# Substitutions in a minibinder against a bacterial azoreductase

The target was a bacterial FMN-dependent NADH-azoreductase, a flavoenzyme that reduces azo compounds.

Target sequence: MTKLLHISASPRGEKSKSRALALAHIKNRIATDPALQVDTIDLWDEVLPQFDGDWAAAKMTLFGEGEMTDEMQANWTHLTEITNRFTAADHYVFNVPMWNSGIPYRLKQYIDIITQPGFYTGSHPRPDIMAFCLARQQR

Starting 67-residue binder: HDESKNSAEVTAYIDGKKIDVDSEYDPKTGVASAFTPLFVNKLLTIEFKMKSGDKLDSAKMEFPLEN

Modelled complex:
């Protein structure tokens, strides 16, 4: 079963041109693979955990250093849930507005979470696993 | 205001070395798309450059996936 993760970084919903292109790509993929499972993350609807000292402290408890509080455990569970959702997919589609020669901070936050060391095991590239639909947003 | 003559380029790098990617830009919508592989233990960099007249804007995304 093939899974596609759609990461939407635009706050504009249905008005976003980059999101419209991403959905068109996904529709074309479904036409050629009707069993494709699509999982959509709207980064502006998601609660992203704080990614600082609590993550580092939680990781250290896995090595026997310190104690994990209920708050640390909840953040760790949330962080690993986000990362597992990313790694469970076979293909990825990002739609990204361009703001003042940059990307949205919510997208940077998400990338920091999914790129933490120790969550990836593959060594071979997978063709067509990341599609980027990028648009300059006018204000 | 001639936005139909704007151009854009998506470039990808693995550990600083440019790789070939399939990319497209539609000046009517202002949207570019590109397809890249994903590498573990290598740095994937995606750079989007847009030219509007003499102005060049860019943005960069980096995916340092490590096991």
């Amino acid at each position: 079963m093939t899974k596609l993760l759609h990461i939407s970084a635009s706050p504009r919903g249905e008005k976003s041109k980059s999101r419209a292109l991403a959905l068109a790509h996904i529709k074309n993929r479904i036409a050629t693979d009707p069993a494709l499972q699509v999982d959509t993350i709207d980064l502006w609807d998601e609660v992203l955990p704080q990614f600082d000292g609590d993550w580092a402290a939680a990781k250290m408890t896995l090595f026997g250093e310190g104690e994990m509080t209920d708050e640390m455990q909840a953040n760790w569970t949330h962080l690993t849930e986000i990362t597992n959702r990313f790694t469970a997919a076979d293909h990825y589609v990002f739609n990204v507005p361009m703001w003042n020669s940059g990307i949205p901070y919510r997208l940077k936050q998400y990338i920091d979470i999914i790129t933490q060391p120790g969550f990836y095991t593959g060594s071979h590239p997978r063709p067509d696993i990341m599609a980027f639909c990028l648009a300059r947003q006018q204000r | 205001h001639d936005e139909s003559k704007n151009s854009a380029e998506v470039t990808a790098y693995i550990d600083g070395k440019k790789i070939d990617v399939d990319s497209e830009y539609d000046p009517k919508t202002g949207v570019a798309s590109a397809f890249t592989p994903l590498f573990v233990n290598k740095l994937l960099t995606i750079e989007f450059k847009m030219k509007s007249g003499d102005k060049l804007d860019s943005a960069k995304m980096e995916f340092p996936l490590e096991n």

The site centred on the target strand from Asp128 to Arg136, with neighbouring helices and loops. The binder's third strand paired with this strand, while its fourth and fifth strands and C-terminal tail contacted the surrounding surface. All structures and outcomes were computed, and none was tested experimentally. Each mutant was made from, and compared with, the best design so far, called the template. Substitutions always refer to the binder.

## 1. Thr36Ala/Ser52Glu

Thr36Ala/Ser52Glu was predicted to bind better than the starting design and became the template. Ala36, in the pairing strand, kept threonine's backbone hydrogen bond to target Met130. In the fourth strand, Ser52 had hydrogen-bonded to target Arg136, whereas Glu52 lay against it and formed a salt bridge. Charge pairing and a smaller side chain at 36 may both have helped.

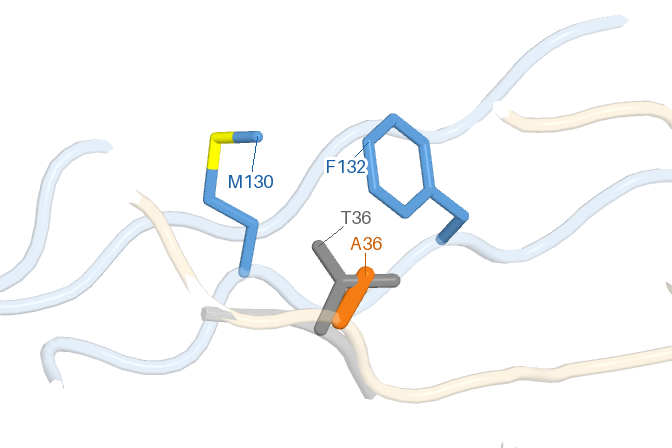
Thr36Ala near target Met130 and Phe132, with the old side chain gray, the new one orange and target residues blue. Only one of the repeated predictions is pictured each time, with dashes for its possible hydrogen bonds; only those that persist from model to model count as bonds in the text.

## 2. Ala36Val/Met61Thr

Predicted binding was far worse for Ala36Val/Met61Thr. Val36 retained the backbone bond and added contact with target Phe132. In the fifth strand, Met61 had reached target Ile103, Ile111, Phe132 and Leu134, but threonine reached only Ile111. A short, polar side chain probably underfilled this hydrophobic pocket, although valine may also have contributed.

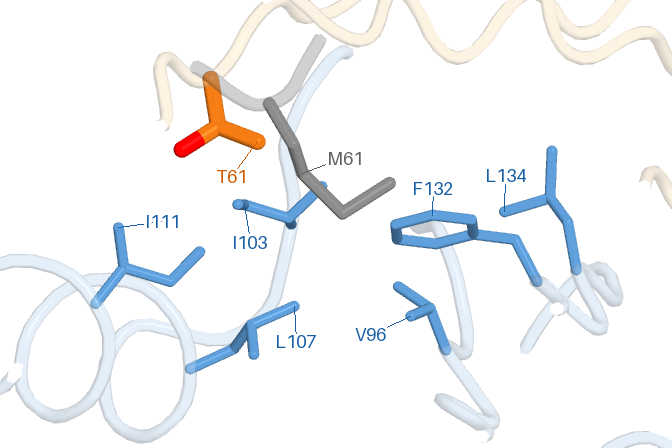
Met61Thr among target Ile103, Ile111, Phe132 and Leu134.

## 3. Phe35Ile/Met61Gln

Phe35Ile/Met61Gln was predicted to bind worse. In the pairing strand, Phe35 had touched target His25, Ile129 and Ala131, of which isoleucine kept only Ile129. Gln61 still met target Ile103 and Ile111 but lost Phe132 and Leu134. Glutamine approximates methionine's length, but its amide was probably a poor match for nonpolar surroundings.

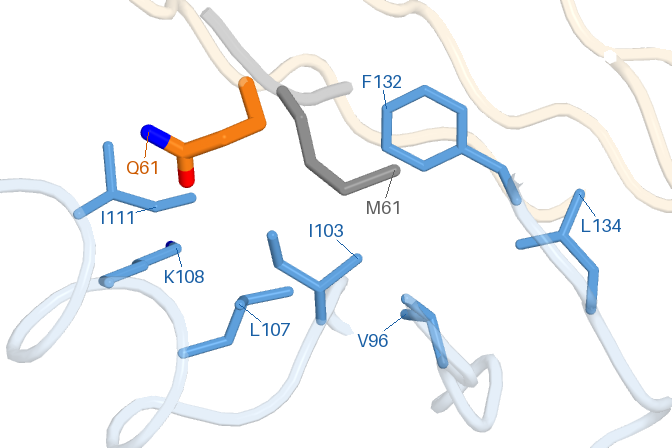
Met61Gln with target Ile103, Ile111, Phe132 and Leu134.

## 4. Phe39Tyr/Pro64His

With Phe39Tyr/Pro64His, the model predicted better binding, and both loop substitutions were carried forward. Phe39 had grazed target Pro125 and Arg126, while Tyr39 made no consistent contact. His64 only brushed target Thr115, against which proline had rested. These contacts did not explain the gain.

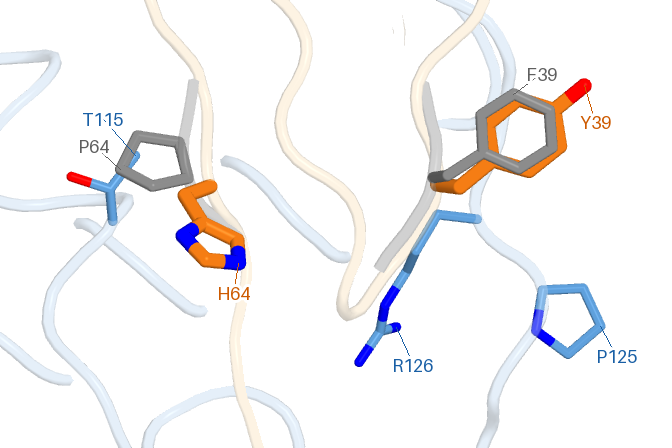
Phe39Tyr and Pro64His near target Thr115, Pro125 and Arg126.

## 5. His1Asn/Phe35Leu

His1Asn/Phe35Leu left predicted binding about the same and was not retained. Neither residue at position 1 engaged the target steadily. Leu35 kept target Ala131 and exchanged His25 for Ile129, suggesting that an aromatic ring was not essential here.

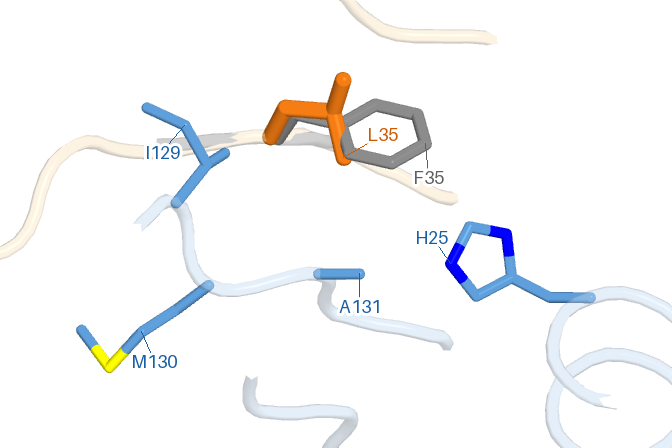
Phe35Leu beside target His25, Ile129 and Ala131.

## 6. His1Asn/Glu3Pro

His1Asn/Glu3Pro was predicted to bind better and replaced the template. Neither N-terminal position had a stable target contact before or after. Binder Asp57 gained packing against target Arg136, but it had also done so in mutant 5 without benefit. Proline might have restrained the terminus, but the contacts left the improvement unexplained.

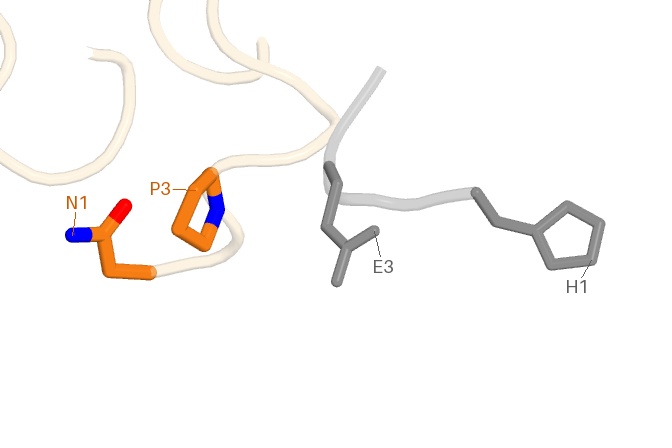
His1Asn and Glu3Pro, with the old binder laid onto the new pose and no target residue close enough to draw.

## 7. Ala36Ile/Leu65Tyr

The Ala36Ile/Leu65Tyr mutant was predicted to bind far worse. In the tail, Tyr65 retained leucine's contacts with target Thr115 and Tyr120. Ile36 touched target Phe132, and its backbone bond moved from Met130 to Asp128. The binder shifted, with its Ala32 now pairing with target Phe132 instead of Leu134. The strands had thus slipped by two residues, possibly to accommodate isoleucine's bulk.

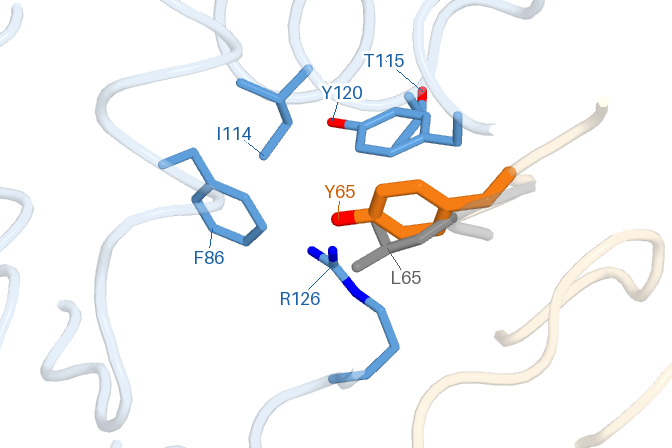
Leu65Tyr near target Thr115 and Tyr120.

## 8. Phe35Asn/Ala36Glu

For Phe35Asn/Ala36Glu, the prediction was far worse binding. Asn35 touched target Ile129 in place of His25 and Ala131. Glu36 lost the backbone bond to target Met130 and only skimmed that stretch of strand. Polar and charged groups probably suited this largely hydrophobic segment poorly.

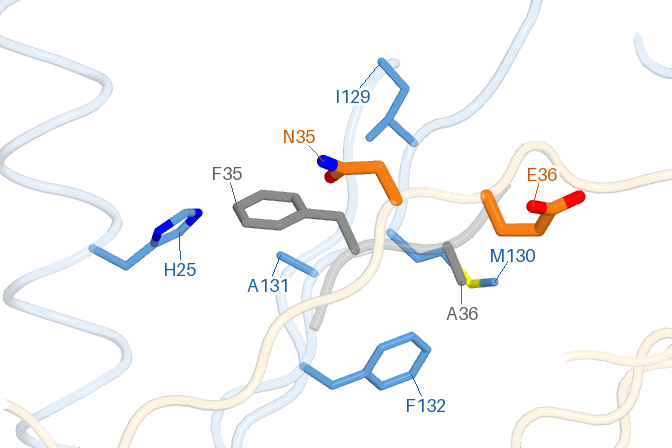
Phe35Asn and Ala36Glu facing target His25 and Ile129 to Phe132.

## 9. Val31Lys/Asn67Lys

Val31Lys/Asn67Lys had little effect on predicted binding, and the template stood. At the start of the pairing strand, Lys31 met target Lys17 and Leu21, as valine had. The terminal Lys67 likewise preserved asparagine's contact with target Tyr120. Lysine's aliphatic stem may have supplied the packing while its charge remained in solvent.

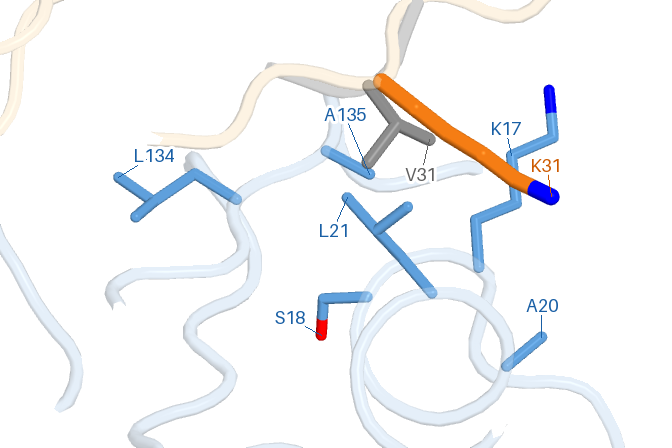
Val31Lys beside target Lys17 and Leu21.

## 10. Val40Asn/Glu66Tyr

Val40Asn/Glu66Tyr was predicted to bind about as well as the template and was not adopted. Loop residue 40 gave up its packing against target Tyr120 for glancing contacts with Gly122 and His124. In the tail, Tyr66 preserved glutamate's contact with target Pro117 and backbone bond to Gly118, neither of which requires a negative charge.

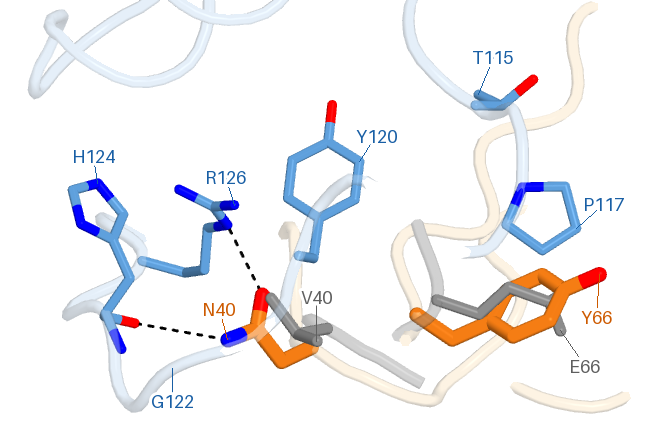
Val40Asn and Glu66Tyr near target Pro117, Tyr120, Gly122 and His124.

## 11. Val31Ile/Ala59Pro

Val31Ile/Ala59Pro was expected to bind far worse. Ile31 kept valine's contacts with target Lys17 and Leu21. Pro59 retained alanine's contact with target Met98 and added Ser101 and Gly102, but binder residues 33, 35 and 50 lost packing. Proline lacks a backbone NH and may have distorted the fifth strand, although its effect was not isolated.

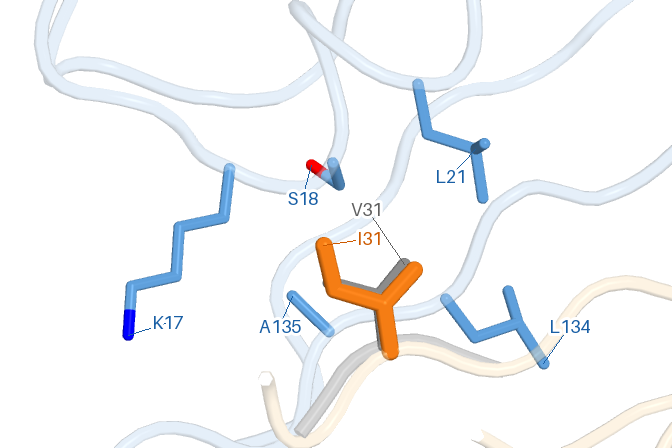
Val31Ile next to target Lys17 and Leu21.

## 12. Ala34Ile/Leu38Asn

Ala34Ile/Leu38Asn also gave far worse predicted binding. Ile34 touched target Phe132, but its backbone bond moved from that residue to Met130. Leu38 had packed against target Phe86, Asp128 and Met130 and made a backbone bond to Asp128, whereas Asn38 merely grazed Arg126 and Pro127. The pairing strand appeared to have lost both its alignment and a hydrophobic anchor.

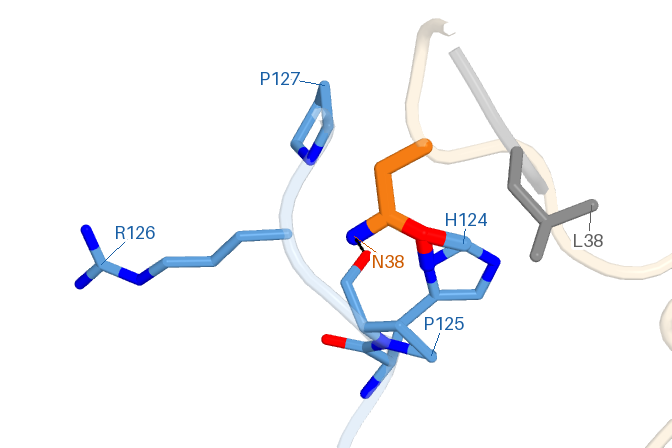
Leu38Asn near target His124 to Pro127, with the old binder laid onto the new pose.

## 13. Asn6Tyr/Phe35Lys

Asn6Tyr/Phe35Lys was predicted to bind worse. Position 6, in the first strand, had made no lasting contact, but tyrosine hydrogen-bonded to target Arg136. Lys35 exchanged target His25 for Ile129, as leucine had without penalty. Its charge, or the packing lost by binder Phe48 and Met50, may have outweighed the new bond.

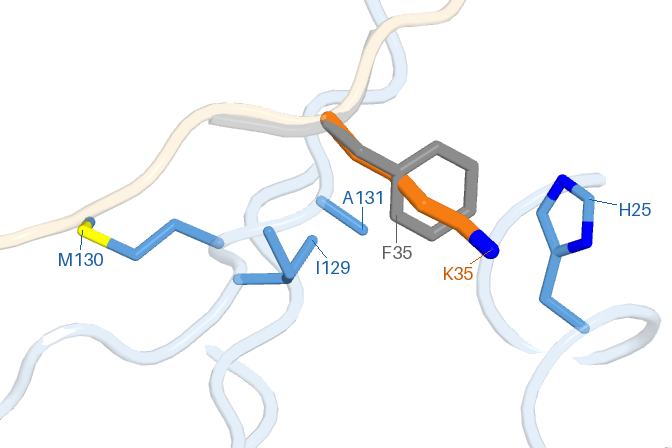
Phe35Lys with target His25, Ile129 and Ala131.

## 14. Lys55Glu/Met61Lys

Lys55Glu/Met61Lys was predicted to bind far worse. The model could not place this mutant reliably, so no new contacts could be assigned. Fifth-strand Lys55 had lain close to the like-charged target Arg136, which glutamate should in principle suit. A charge in the hydrophobic pocket around Met61 was the likelier cause, consistent with mutants 2 and 3.

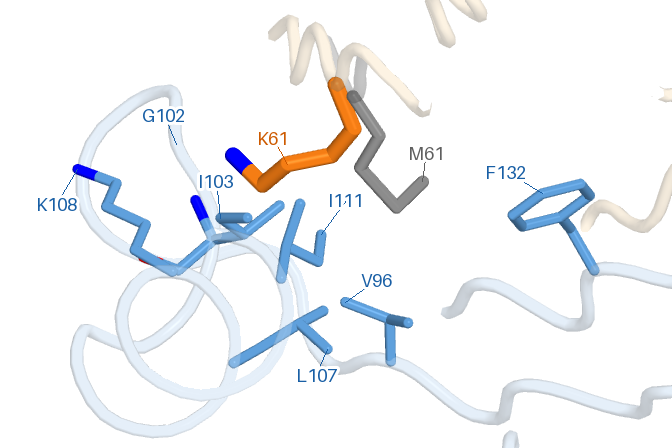
Met61Lys near target Ile103, Ile111 and Phe132, with the mutant laid onto the earlier design's pose.

## 15. Ala36Ile/Glu66Gln

For Ala36Ile/Glu66Gln, computed binding was far worse. Gln66 kept glutamate's contacts and added hydrogen bonds to the backbone of target Thr115 and Tyr120. Ile36 again touched target Phe132 and paired with Asp128 instead of Met130, while binder Met61 lost target Leu134. The extra tail bonds apparently could not compensate for the altered strand pairing.

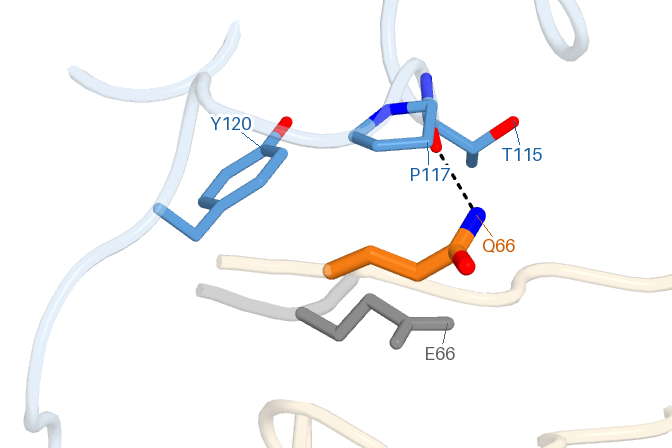
Glu66Gln beside target Thr115, Pro117 and Tyr120.

## 16. Ala34Leu/Glu66Ala

Ala34Leu/Glu66Ala made no appreciable difference to predicted binding and was set aside. Leu34 packed against target Phe132 and, unlike Ile34, preserved the backbone bond to it, so bulk alone seemed tolerable here. Ala66 lost target Pro117 but formed backbone bonds with Gly118, Phe119 and Tyr120, suggesting that the main chain mattered most at this position.

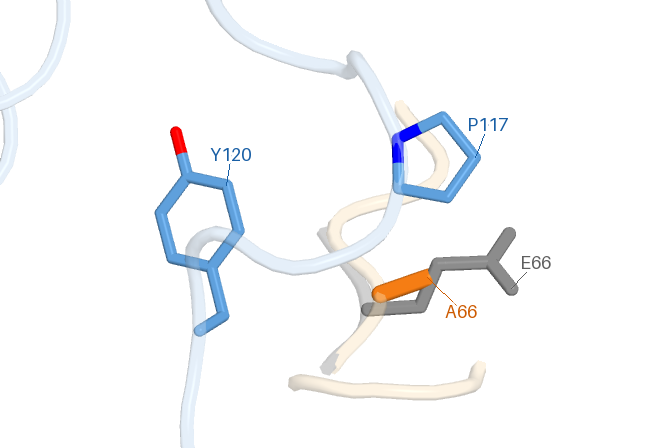
Glu66Ala near target Pro117 and Tyr120.

## 17. Ala36Ile/Phe48Leu

Ala36Ile/Phe48Leu was predicted to bind worse. In the fourth strand, Leu48 maintained phenylalanine's contacts with target Phe132 and Leu134. Ile36 packed against target Met130 and Phe132, but its backbone again paired with Asp128. The binder shifted and lost the bond between its Ala32 and target Leu134. The same slip alongside three different partner substitutions implicated isoleucine.

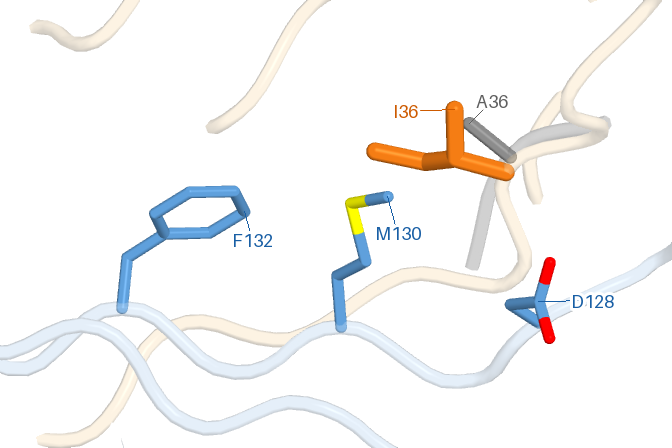
Ala36Ile with target Asp128, Met130 and Phe132, with the old binder laid onto the new pose.

## 18. Tyr39Val/Glu66Trp

With Tyr39Val/Glu66Trp, predicted binding was essentially unchanged, and the template was kept. Val39 lost the contact that tyrosine made with target Pro127 in this template. Trp66 stayed against target Pro117 and traded the bond to Gly118 for one to the Thr115 backbone. Both loop positions appeared permissive.

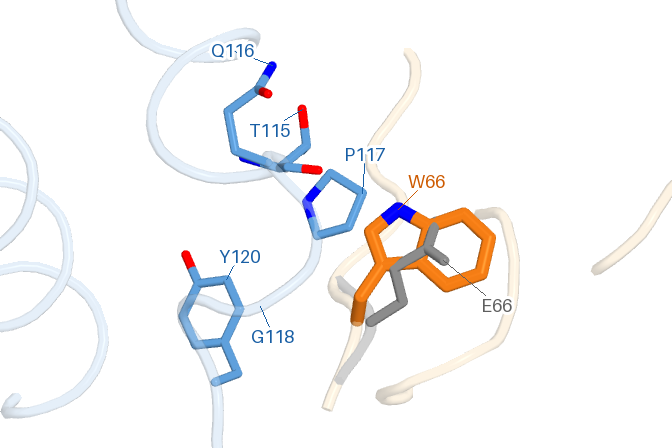
Glu66Trp near target Thr115, Pro117 and Gly118.

## The final design and the target's preferences

The best design was mutant 6, which carried His1Asn/Glu3Pro/Thr36Ala/Phe39Tyr/Ser52Glu/Pro64His. It was predicted to bind far better than the starting design, with a confidently modelled interface.

Final sequence: NDPSKNSAEVTAYIDGKKIDVDSEYDPKTGVASAFAPLYVNKLLTIEFKMKEGDKLDSAKMEFHLEN

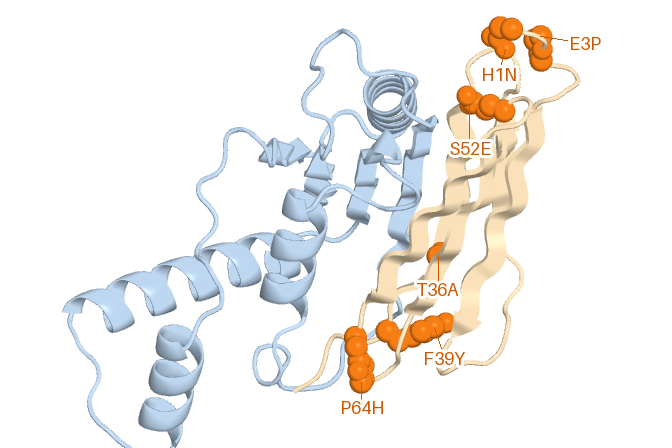
The final complex, with the target pale blue, the binder pale orange and side chains that differ from the start as orange spheres.

Because substitutions came in pairs, preferences at single positions remained inferences. The predictions favored an aligned strand, with the backbones of binder residues 32, 34, 36 and 38 bonded to target Leu134, Phe132, Met130 and Asp128, respectively. Position 36 fared best with small alanine, and positions 35 and 38 with hydrophobic side chains such as Phe35 and Leu38.

Beside this strand, the favored design covered the target's nonpolar surface with the long, flexible Met61, supported by Phe48, Met50 and Phe63. Its acidic Glu52 and Asp57 formed salt bridges with target Arg136. Binder positions 31, 39, 40, 66 and 67 tolerated changes. The predictions argued against larger residues at 36, polar or charged residues at 61 and, more tentatively, polar residues at 35 or 38 and proline at 59. Added contacts brought no predicted benefit when the strand pairing slipped.